# Fitting a nanobody to a Holdemania DUF1934 protein

The target is a DUF1934 domain-containing protein from Holdemania.

Target sequence: MISKPKQVRVVRTDLNTGQTECLCECACEVAGGNQLFYTETGPDRCPVRVEIQSQSITIQRQGEAVTTMFLVLHQRSVSRIQTEFGVFEIGNLTTLLEQTEDCWRVAYEIGEPGQPSDRFQIEWFFKEAEA

Starting nanobody, numbered sequentially along the chain: EVQLVESGGGLVQPGGSLRLSCAASGFDFEKTAMSWVRQAPGKGLEWVATIFPSVSSKYYVDSVKGRFTISRDNAKKSLYLQMNSLRAEDTAVYYCARFNIGGLFGPSDTAADHRGQGTLVTVSS

Co-folded model of the target and the binder:
């Protein structure tokens, strides 16, 4: 399997406020059509791995905190964050998961059922680098 | 510049209550998840509680569940920890800290994880 050079723009939207942030715009590698590798630009330069499947997505970010998000469409699941203070397990409910050639998208909520939640969307927009 | 200033520690008897405060400045507090961590004498840091900007997303270490309540006032840029039914093992320096996870769970600064100077809680008869 041959990966081709790509560029990715990573955007997070706070779904409660509608505000967006570009987390990174950088070179990336996509392997097997469903595995994404990039290093965030900026001072932290954190490696990120994403694996998307039909019903789930796993995001691993290796910063000072090591984050493993495990998101399963229409299900509650648990993400782990390893910090210098210990390990947090954060419950999430995944509400949207889409994969197209040009964009991977996931939306999720964190918080207690039946109460206001923090809601987010992460989008990976791909474009070809030079062949 | 980021500043976090803890206050409210002191000496309290077992079974007593204490309320810690943290004044925050220099960052977008209302969009930042915040935590309390503590360090008992001769031990490493232990996570105590985290609160997300929605204020309903609250997480606690098992040893304090039902006794401690984390809260925040976004207008005053303040974080609180209400500690009830205090025990000797709760004796520690308590720090407030930003829960900086690089943006995946919510807004964060790119700065290194910060904590304040701490406030000492001593639970002793």
């Amino acid at each position: 399997m041959i990966s081709k050079p790509k560029q990715v723009r990573v955007v997070r939207t706070d779904l409660n406020t509608g505000q967006t942030e570009c987390l990174c715009e950088c070179a990336c590698e996509v392997a097997g059509g469903n595995q994404l590798f990039y290093t965030e630009t900026g001072p932290d330069r954190c490696p990120v791995r994403v694996e998307i499947q039909s019903q789930s997505i796993t995001i691993q970010r290796q910063g000072e905190a090591v984050t493993t998000m495990f998101l399963v469409l229409h299900q509650r699941s648990v993400s782990r964050i390893q910090t210098e203070f210990g390990v947090f397990e954060i419950g999430n409910l995944t509400t949207l998961l889409e994969q197209t050639e040009d964009c991977w998208r996931v939306a999720y909520e964190i918080g207690e059922p039946g109460q206001p939640s923090d809601r987010f969307q992460i989008e990976w927009f791909f474009k070809e680098a030079e062949a | 510049e980021v500043q976090l200033v803890e206050s409210g520690g002191g000496l309290v008897q077992p079974g007593g209550s204490l309320r810690l405060s943290c004044a925050a400045s220099g960052f977008d507090f209302e969009k930042t998840a915040m935590s309390w961590v503590r360090q008992a004498p001769g031990k490493g840091l232990e996570w105590v509680a985290t609160i997300f900007p929605s204020v309903s997303s609250k997480y606690y270490v098992d040893s304090v569940k039902g006794r401690f309540t984390i809260s925040r006032d976004n207008a005053k840029k303040s974080l609180y920890l209400q500690m009830n039914s205090l025990r000797a093992e709760d004796t520690a320096v308590y720090y407030c800290a930003r829960f900086n996870i690089g943006g995946l769970f919510g807004p964060s600064d790119t700065a290194a994880d910060h904590r304040g100077q701490g406030t000492l809680v001593t639970v002793s008869s």

All structures and outcomes here are computed predictions of the interface, and none has been checked by experiment.

## CDR2 and the hydrophobic patch

The binder's Phe52 lies against target Ile90 and Ile110, and its Ile101 against target Ile81. What does F52H+I101F do?

Result: The modelled interface deteriorates. The design has no reliable pose, so its contacts cannot show whether the more polar histidine or the bulkier phenylalanine is responsible.

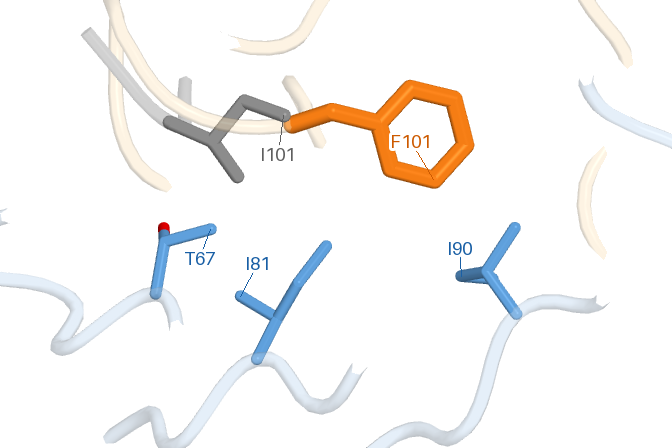
I101F beside target Thr67, Ile81 and Ile90, with the old side chain gray, the new one orange and target residues blue. Each close-up shows one of several predicted models, with close polar atoms joined by dashes; the description keeps to bonds found in a majority of the models.

The binder's Ser54 touches target Ser117 and hydrogen-bonds to Asp118, while binder Lys58 has no steady partner. How does S54R+K58T fare?

Result: It is predicted to destabilize the complex, and the starting nanobody remains the parent sequence. Arginine may be too large for this spot, but the pose is too uncertain to tell.

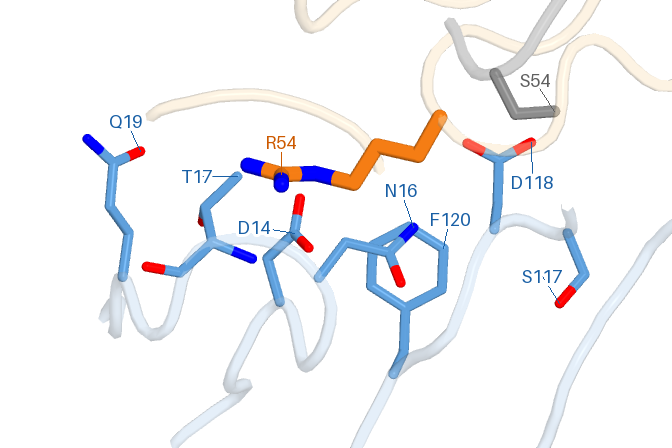
S54R, laid onto the earlier pose, near target Asn16, Ser117 and Asp118.

## CDR3 and the acidic loops

The backbone of binder Gly103 hydrogen-bonds to target Arg12. Binder Ala112 makes no steady contact, and Asp113 sits near the target's similarly charged Glu84. What follows from G103L+A112K+D113N?

Result: The modelled interface improves, and this becomes the parent sequence. Leu103 nestles against target Ile59, Arg61 and Ile122, Lys112 grazes target Glu64, and Asn113 has no steady partner. Added packing and relief of charge repulsion are both plausible causes.

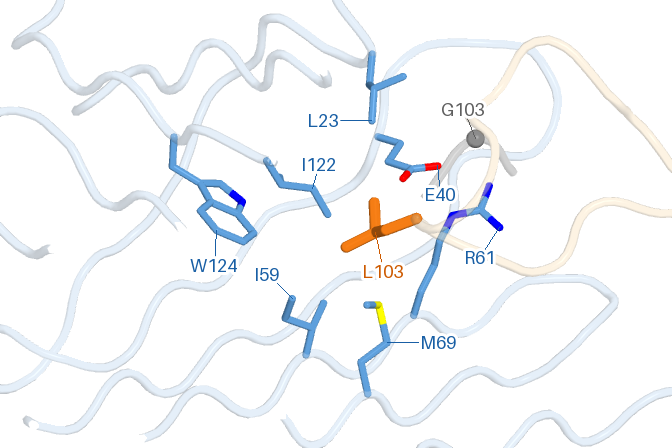
G103L near target Ile59, Arg61 and Ile122, with the old binder laid onto the new pose.

## CDR2 beside target Asp118

Binder Asp28 has no steady contact, Phe52 now rests on target Ile90, and Ser56 hydrogen-bonds to the backbone of target Pro116. Does D28T+F52L+S56G help or hurt?

Result: The trio is predicted to stabilize the complex and is carried forward. The new residues touch the target lightly at most, but binder Thr50 gains packing on target Phe88, and binder Val55 engages target Pro116 and Asp118. Smaller side chains may let their neighbours settle closer.

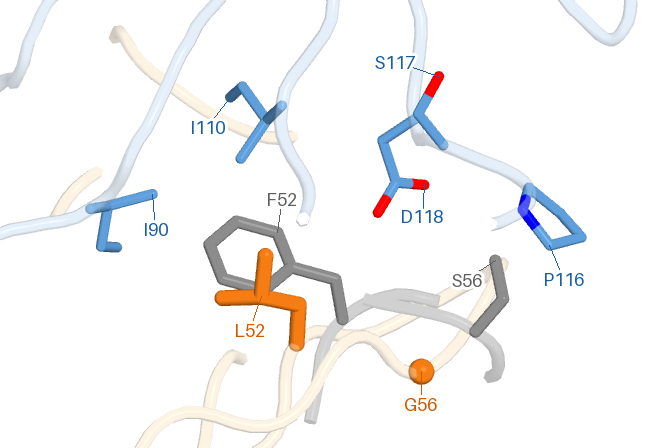
F52L+S56G among target Ile90, Ile110, Pro116 and Asp118.

The binder's Ser54 still hydrogen-bonds to target Asp118. What happens with S54G alone?

Result: The modelled interface improves, and Gly54 joins the parent sequence. It only brushes Asp118, so the contacts do not explain the gain. Glycine may allow a more comfortable backbone turn.

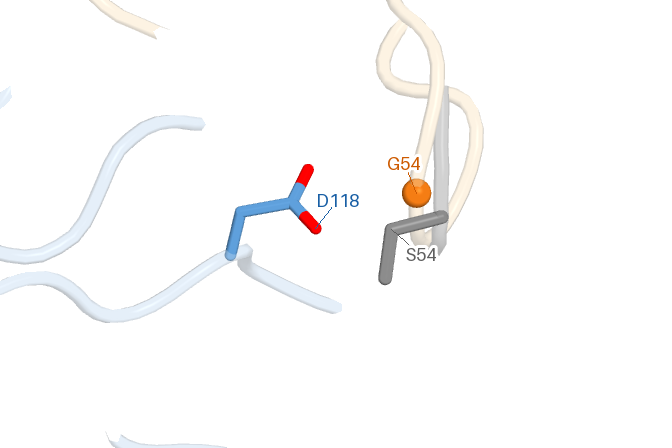
S54G next to target Asp118.

## The binder's loops across the target's strands

Binder Ala97 has no steady partner, Leu104 leans on target Ile110, and Gly106 skims target Arg12 and Glu21. What comes of A97Y+L104V+G106V?

Result: Predicted stability is about the same, and the parent sequence stays. Tyr97 reaches target Phe85, and Val104 meets target Phe120 and bonds through its backbone to Arg12. Lost contacts with target Asp44 and Glu64 may offset these gains.

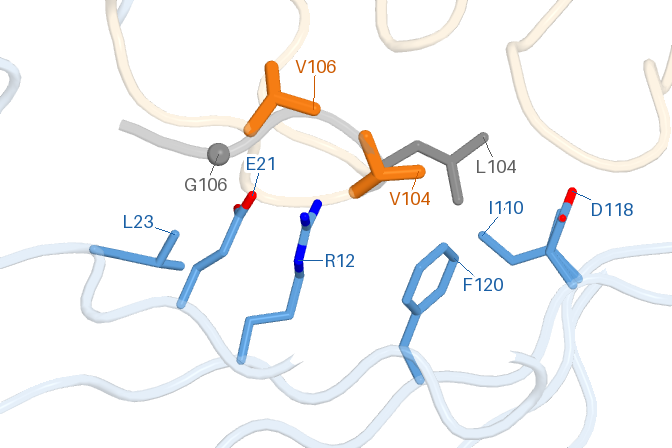
L104V+G106V near target Arg12, Ile110 and Phe120.

Binder Val55 lies along target Pro116, Ser117 and Asp118, and the backbone of binder Leu103 now hydrogen-bonds to target Tyr108. How does V55F+L103A compare?

Result: The modelled interface is about as good as before, and neither substitution is kept. The pose shifts, with Phe55 retaining valine's contacts and Ala103 meeting target Arg12 and Leu23. Rearrangement may compensate for the changes in size.

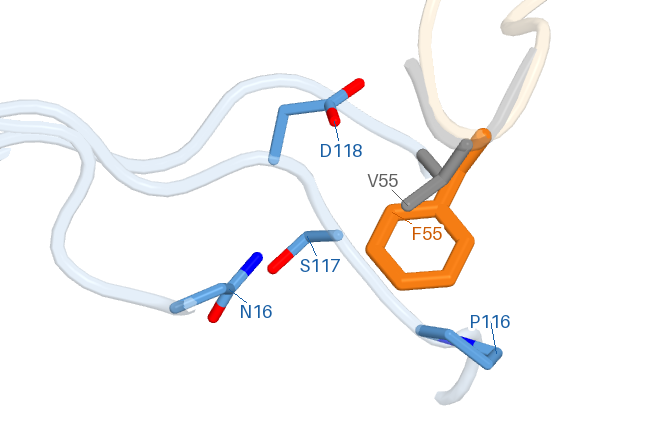
V55F alongside target Pro116, Ser117 and Asp118.

Binder Phe105, which began among hydrophobic target residues, now only grazes target Arg12. What is the effect of F105G?

Result: This substitution is predicted to destabilize the complex and is dropped. Gly105 makes the same faint contact, leaving the loss unexplained. Perhaps glycine makes this part of CDR3 too flexible.

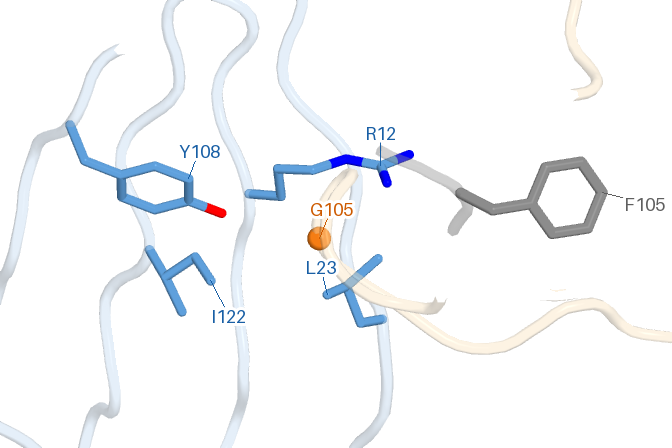
F105G near target Arg12, Leu23 and Tyr108, with the old binder laid onto the new pose.

Binder Tyr59 rests on target Ile90, Asn100 brushes target Arg61 and Ala65, and the Thr110 backbone hydrogen-bonds to target Asp44. Where does Y59D+N100T+T110V lead?

Result: The modelled interface deteriorates sharply, so the parent sequence stands. Asp59 contacts target Phe88 instead of Ile90, Thr100 and Val110 make only glancing contacts, and binder Ala111 lets go of Asp44. Placing a charge against a hydrophobic surface is a likely cost, though this design does not isolate it.

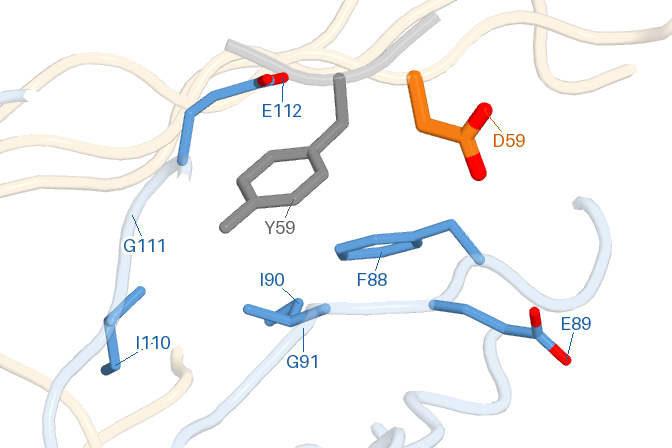
Y59D near target Phe88, Ile90 and Glu112.

Binder Val55 covers target Pro116 through Asp118, Leu103 bonds to target Tyr108, and Lys112 lies against target Glu64. What does V55S+L103I+K112S bring?

Result: A less stable complex is predicted, and the design is set aside. Ser55 adds a hydrogen bond to Asp118, and Ile103 sits among target Leu23, Ile59, Met69 and Ile122. Reduced packing on target Pro116, Glu64 and Asp44 may outweigh those additions.

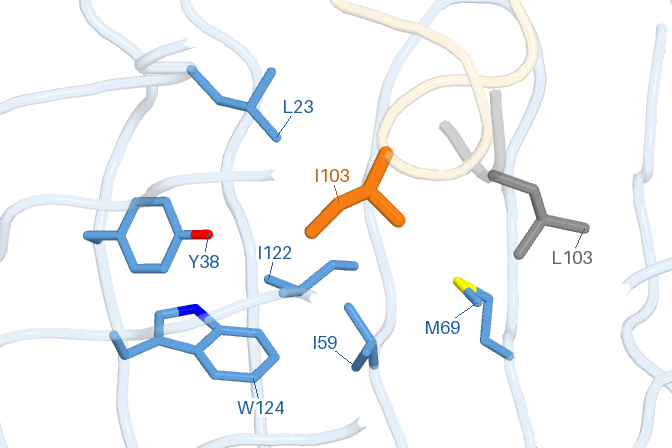
L103I among target Leu23, Ile59, Met69 and Ile122, with the old binder laid onto the new pose.

The binder's Ile101 presses against target Ile81. How does the interface respond to I101T?

Result: It deteriorates in the model, so isoleucine stays. Thr101 still reaches Ile81, and binder Lys112 gains a salt bridge to target Glu64. Threonine is branched like isoleucine, but its smaller size and hydroxyl probably suit this greasy site less well.

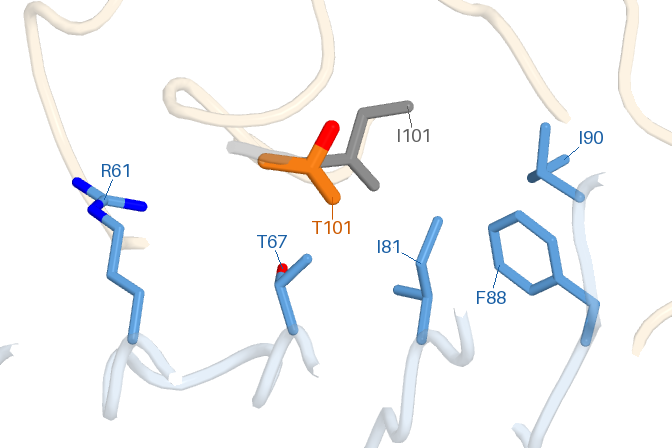
I101T near target Thr67, Ile81 and Phe88.

Binder Gly56 lightly touches target Asp118, as binder Phe105 does target Arg12. What would you expect from G56I+F105Y?

Result: The pair is predicted to destabilize the complex and is not kept. Tyr105 hydrogen-bonds to Asp118 and lies against target Ile110 and Phe120, while Ile56 finds no steady partner. Isoleucine may strain the CDR2 turn, or the repositioned ring may disturb CDR3.

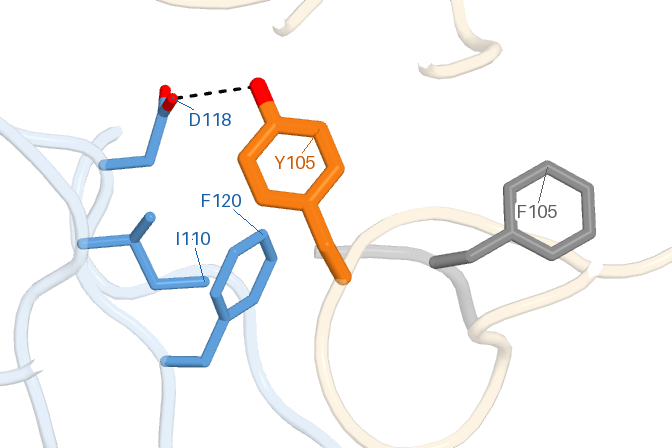
F105Y beside target Ile110, Asp118 and Phe120, with the old binder laid onto the new pose.

## The target's loops around Asp44, Phe85 and Pro116

Binder Val55 lines the target's Pro116 loop, Pro107 skims target Glu21, and the Thr110 backbone bonds to target Asp44. How does V55S+P107S+T110D turn out?

Result: The modelled interface deteriorates, leaving the parent sequence in place. In a shifted pose, Ser55 hydrogen-bonds to target Asp118 and the Ser107 backbone to target Arg12. Asp110 forms a salt bridge with target Arg61 but also approaches Glu40 and Asp44, whose repulsion may cost more than the bridge returns.

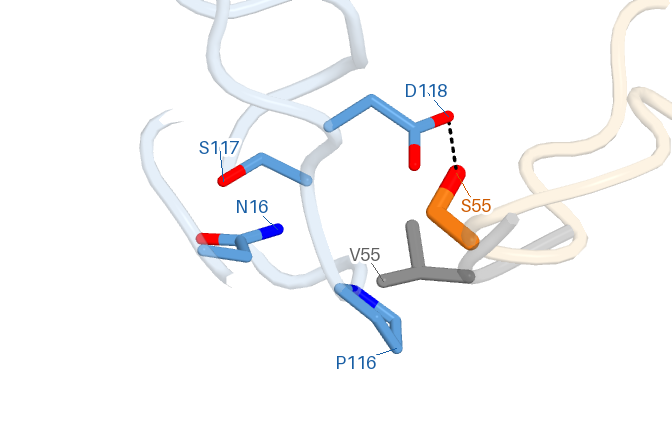
V55S beside target Pro116, Ser117 and Asp118.

With binder Val55 on that same loop, Ala97 lacking a steady partner and Asp109 brushing target Pro43 and Asp44, what does V55R+A97F+D109L do?

Result: It is predicted to destabilize the complex and is discarded. Arg55 keeps valine's contacts, Phe97 reaches target Phe85, and Leu109 makes no steady contact. Binder Ala111 loses Asp44, but that also happens in designs with unchanged outcomes, so the cause is unclear.

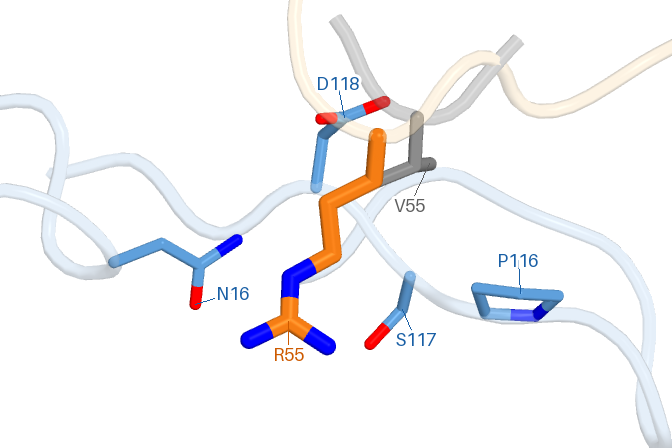
V55R near target Asn16, Pro116 and Asp118.

Binder Phe99 sits against target Thr83 and Phe85, while Asn100 grazes target Arg61 and Ala65. What follows from F99I+N100A?

Result: The modelled interface improves, giving a new parent sequence. Ile99 keeps both packing partners, and Ala100 touches the target only lightly. Binder Ala111 gains contact with target Cys46, and binder Lys112 with target Asp44, suggesting that the smaller pair lets CDR3 seat more closely.

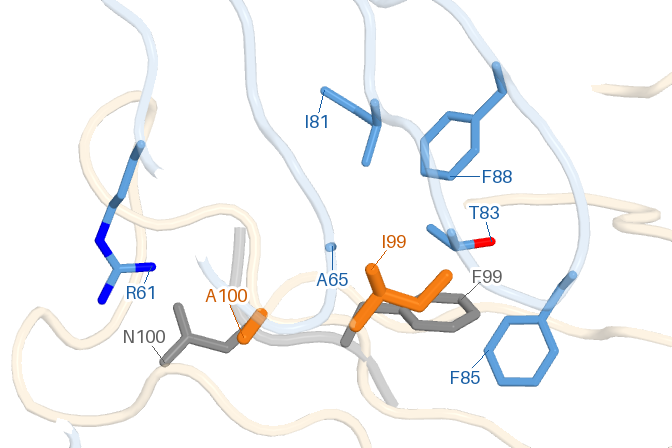
F99I+N100A near target Arg61, Ala65, Thr83 and Phe85.

Binder Val55 still spans target Pro116 through Asp118. Binder Gly102 and Gly106 both skim target Arg12, and Gly102 also brushes target Arg61. How does V55S+G102K+G106Y fare?

Result: These substitutions are predicted to destabilize the complex and are left behind. Ser55 and Tyr106 hydrogen-bond to Asp118, but Lys102 brings positive charge near Arg61, and binder Trp47 loses its backbone bond to target Phe85. Either change could contribute.

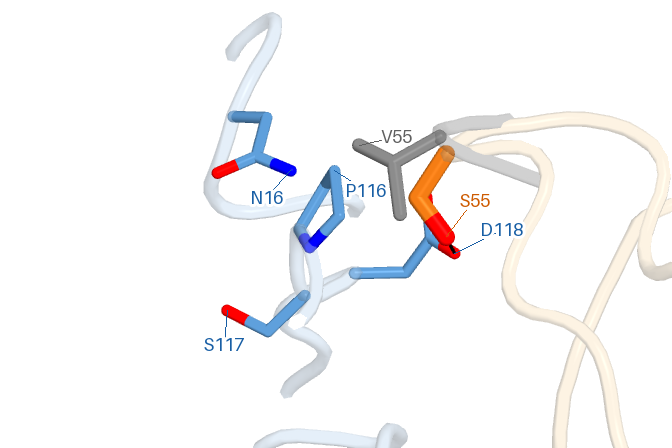
V55S with target Asn16, Pro116, Ser117 and Asp118.

## The whole interface

The best design carries D28T+F52L+S54G+S56G+F99I+N100A+G103L+A112K+D113N. Its interface is confidently modelled and predicted to be far better than the starting one.

Final sequence: EVQLVESGGGLVQPGGSLRLSCAASGFTFEKTAMSWVRQAPGKGLEWVATILPGVGSKYYVDSVKGRFTISRDNAKKSLYLQMNSLRAEDTAVYYCARIAIGLLFGPSDTAKNHRGQGTLVTVSS

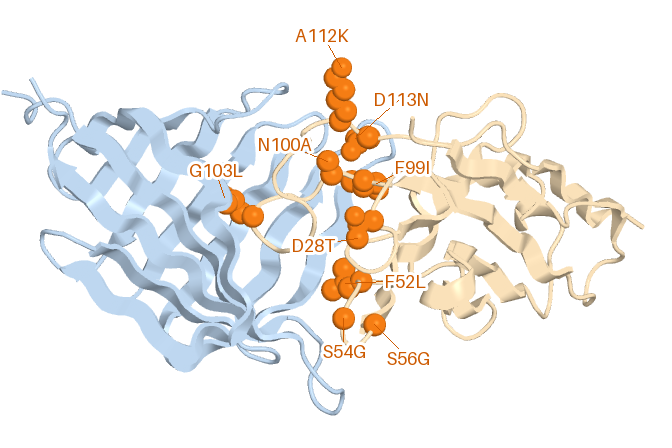
The final complex, with the target pale blue, the binder pale orange and side chains that differ from the start as orange spheres.

The predictions favor a hydrophobic centre. Binder Val37, Leu45, Trp47, Thr50 and Ile99 cover target Phe85 and Phe88, while binder Leu52 and Tyr59 meet target Ile90. In CDR3, Ile101 rests on target Ile81, Leu103 on target Ile59 and Met69, and Leu104 on target Ile110. Around this centre, binder residues 110 to 113 hydrogen-bond to target Asp44, Arg61 and Glu64, largely through their backbone, and binder Arg115 pairs with target Glu84.

In the binder, single substitutions support glycine over serine at 54, isoleucine over threonine at 101, and phenylalanine over glycine at 105. Grouped substitutions suggest, less firmly, small residues at 56 and 100, a hydrophobic one at 55 and a neutral one at 113.

The predictions lean against designs that put negative charge at binder position 59 or 110, or positive charge at 102. They also caution against valuing a hydrogen bond for its own sake: several poorer designs add one to target Asp118, while the favorable S54G gives one up.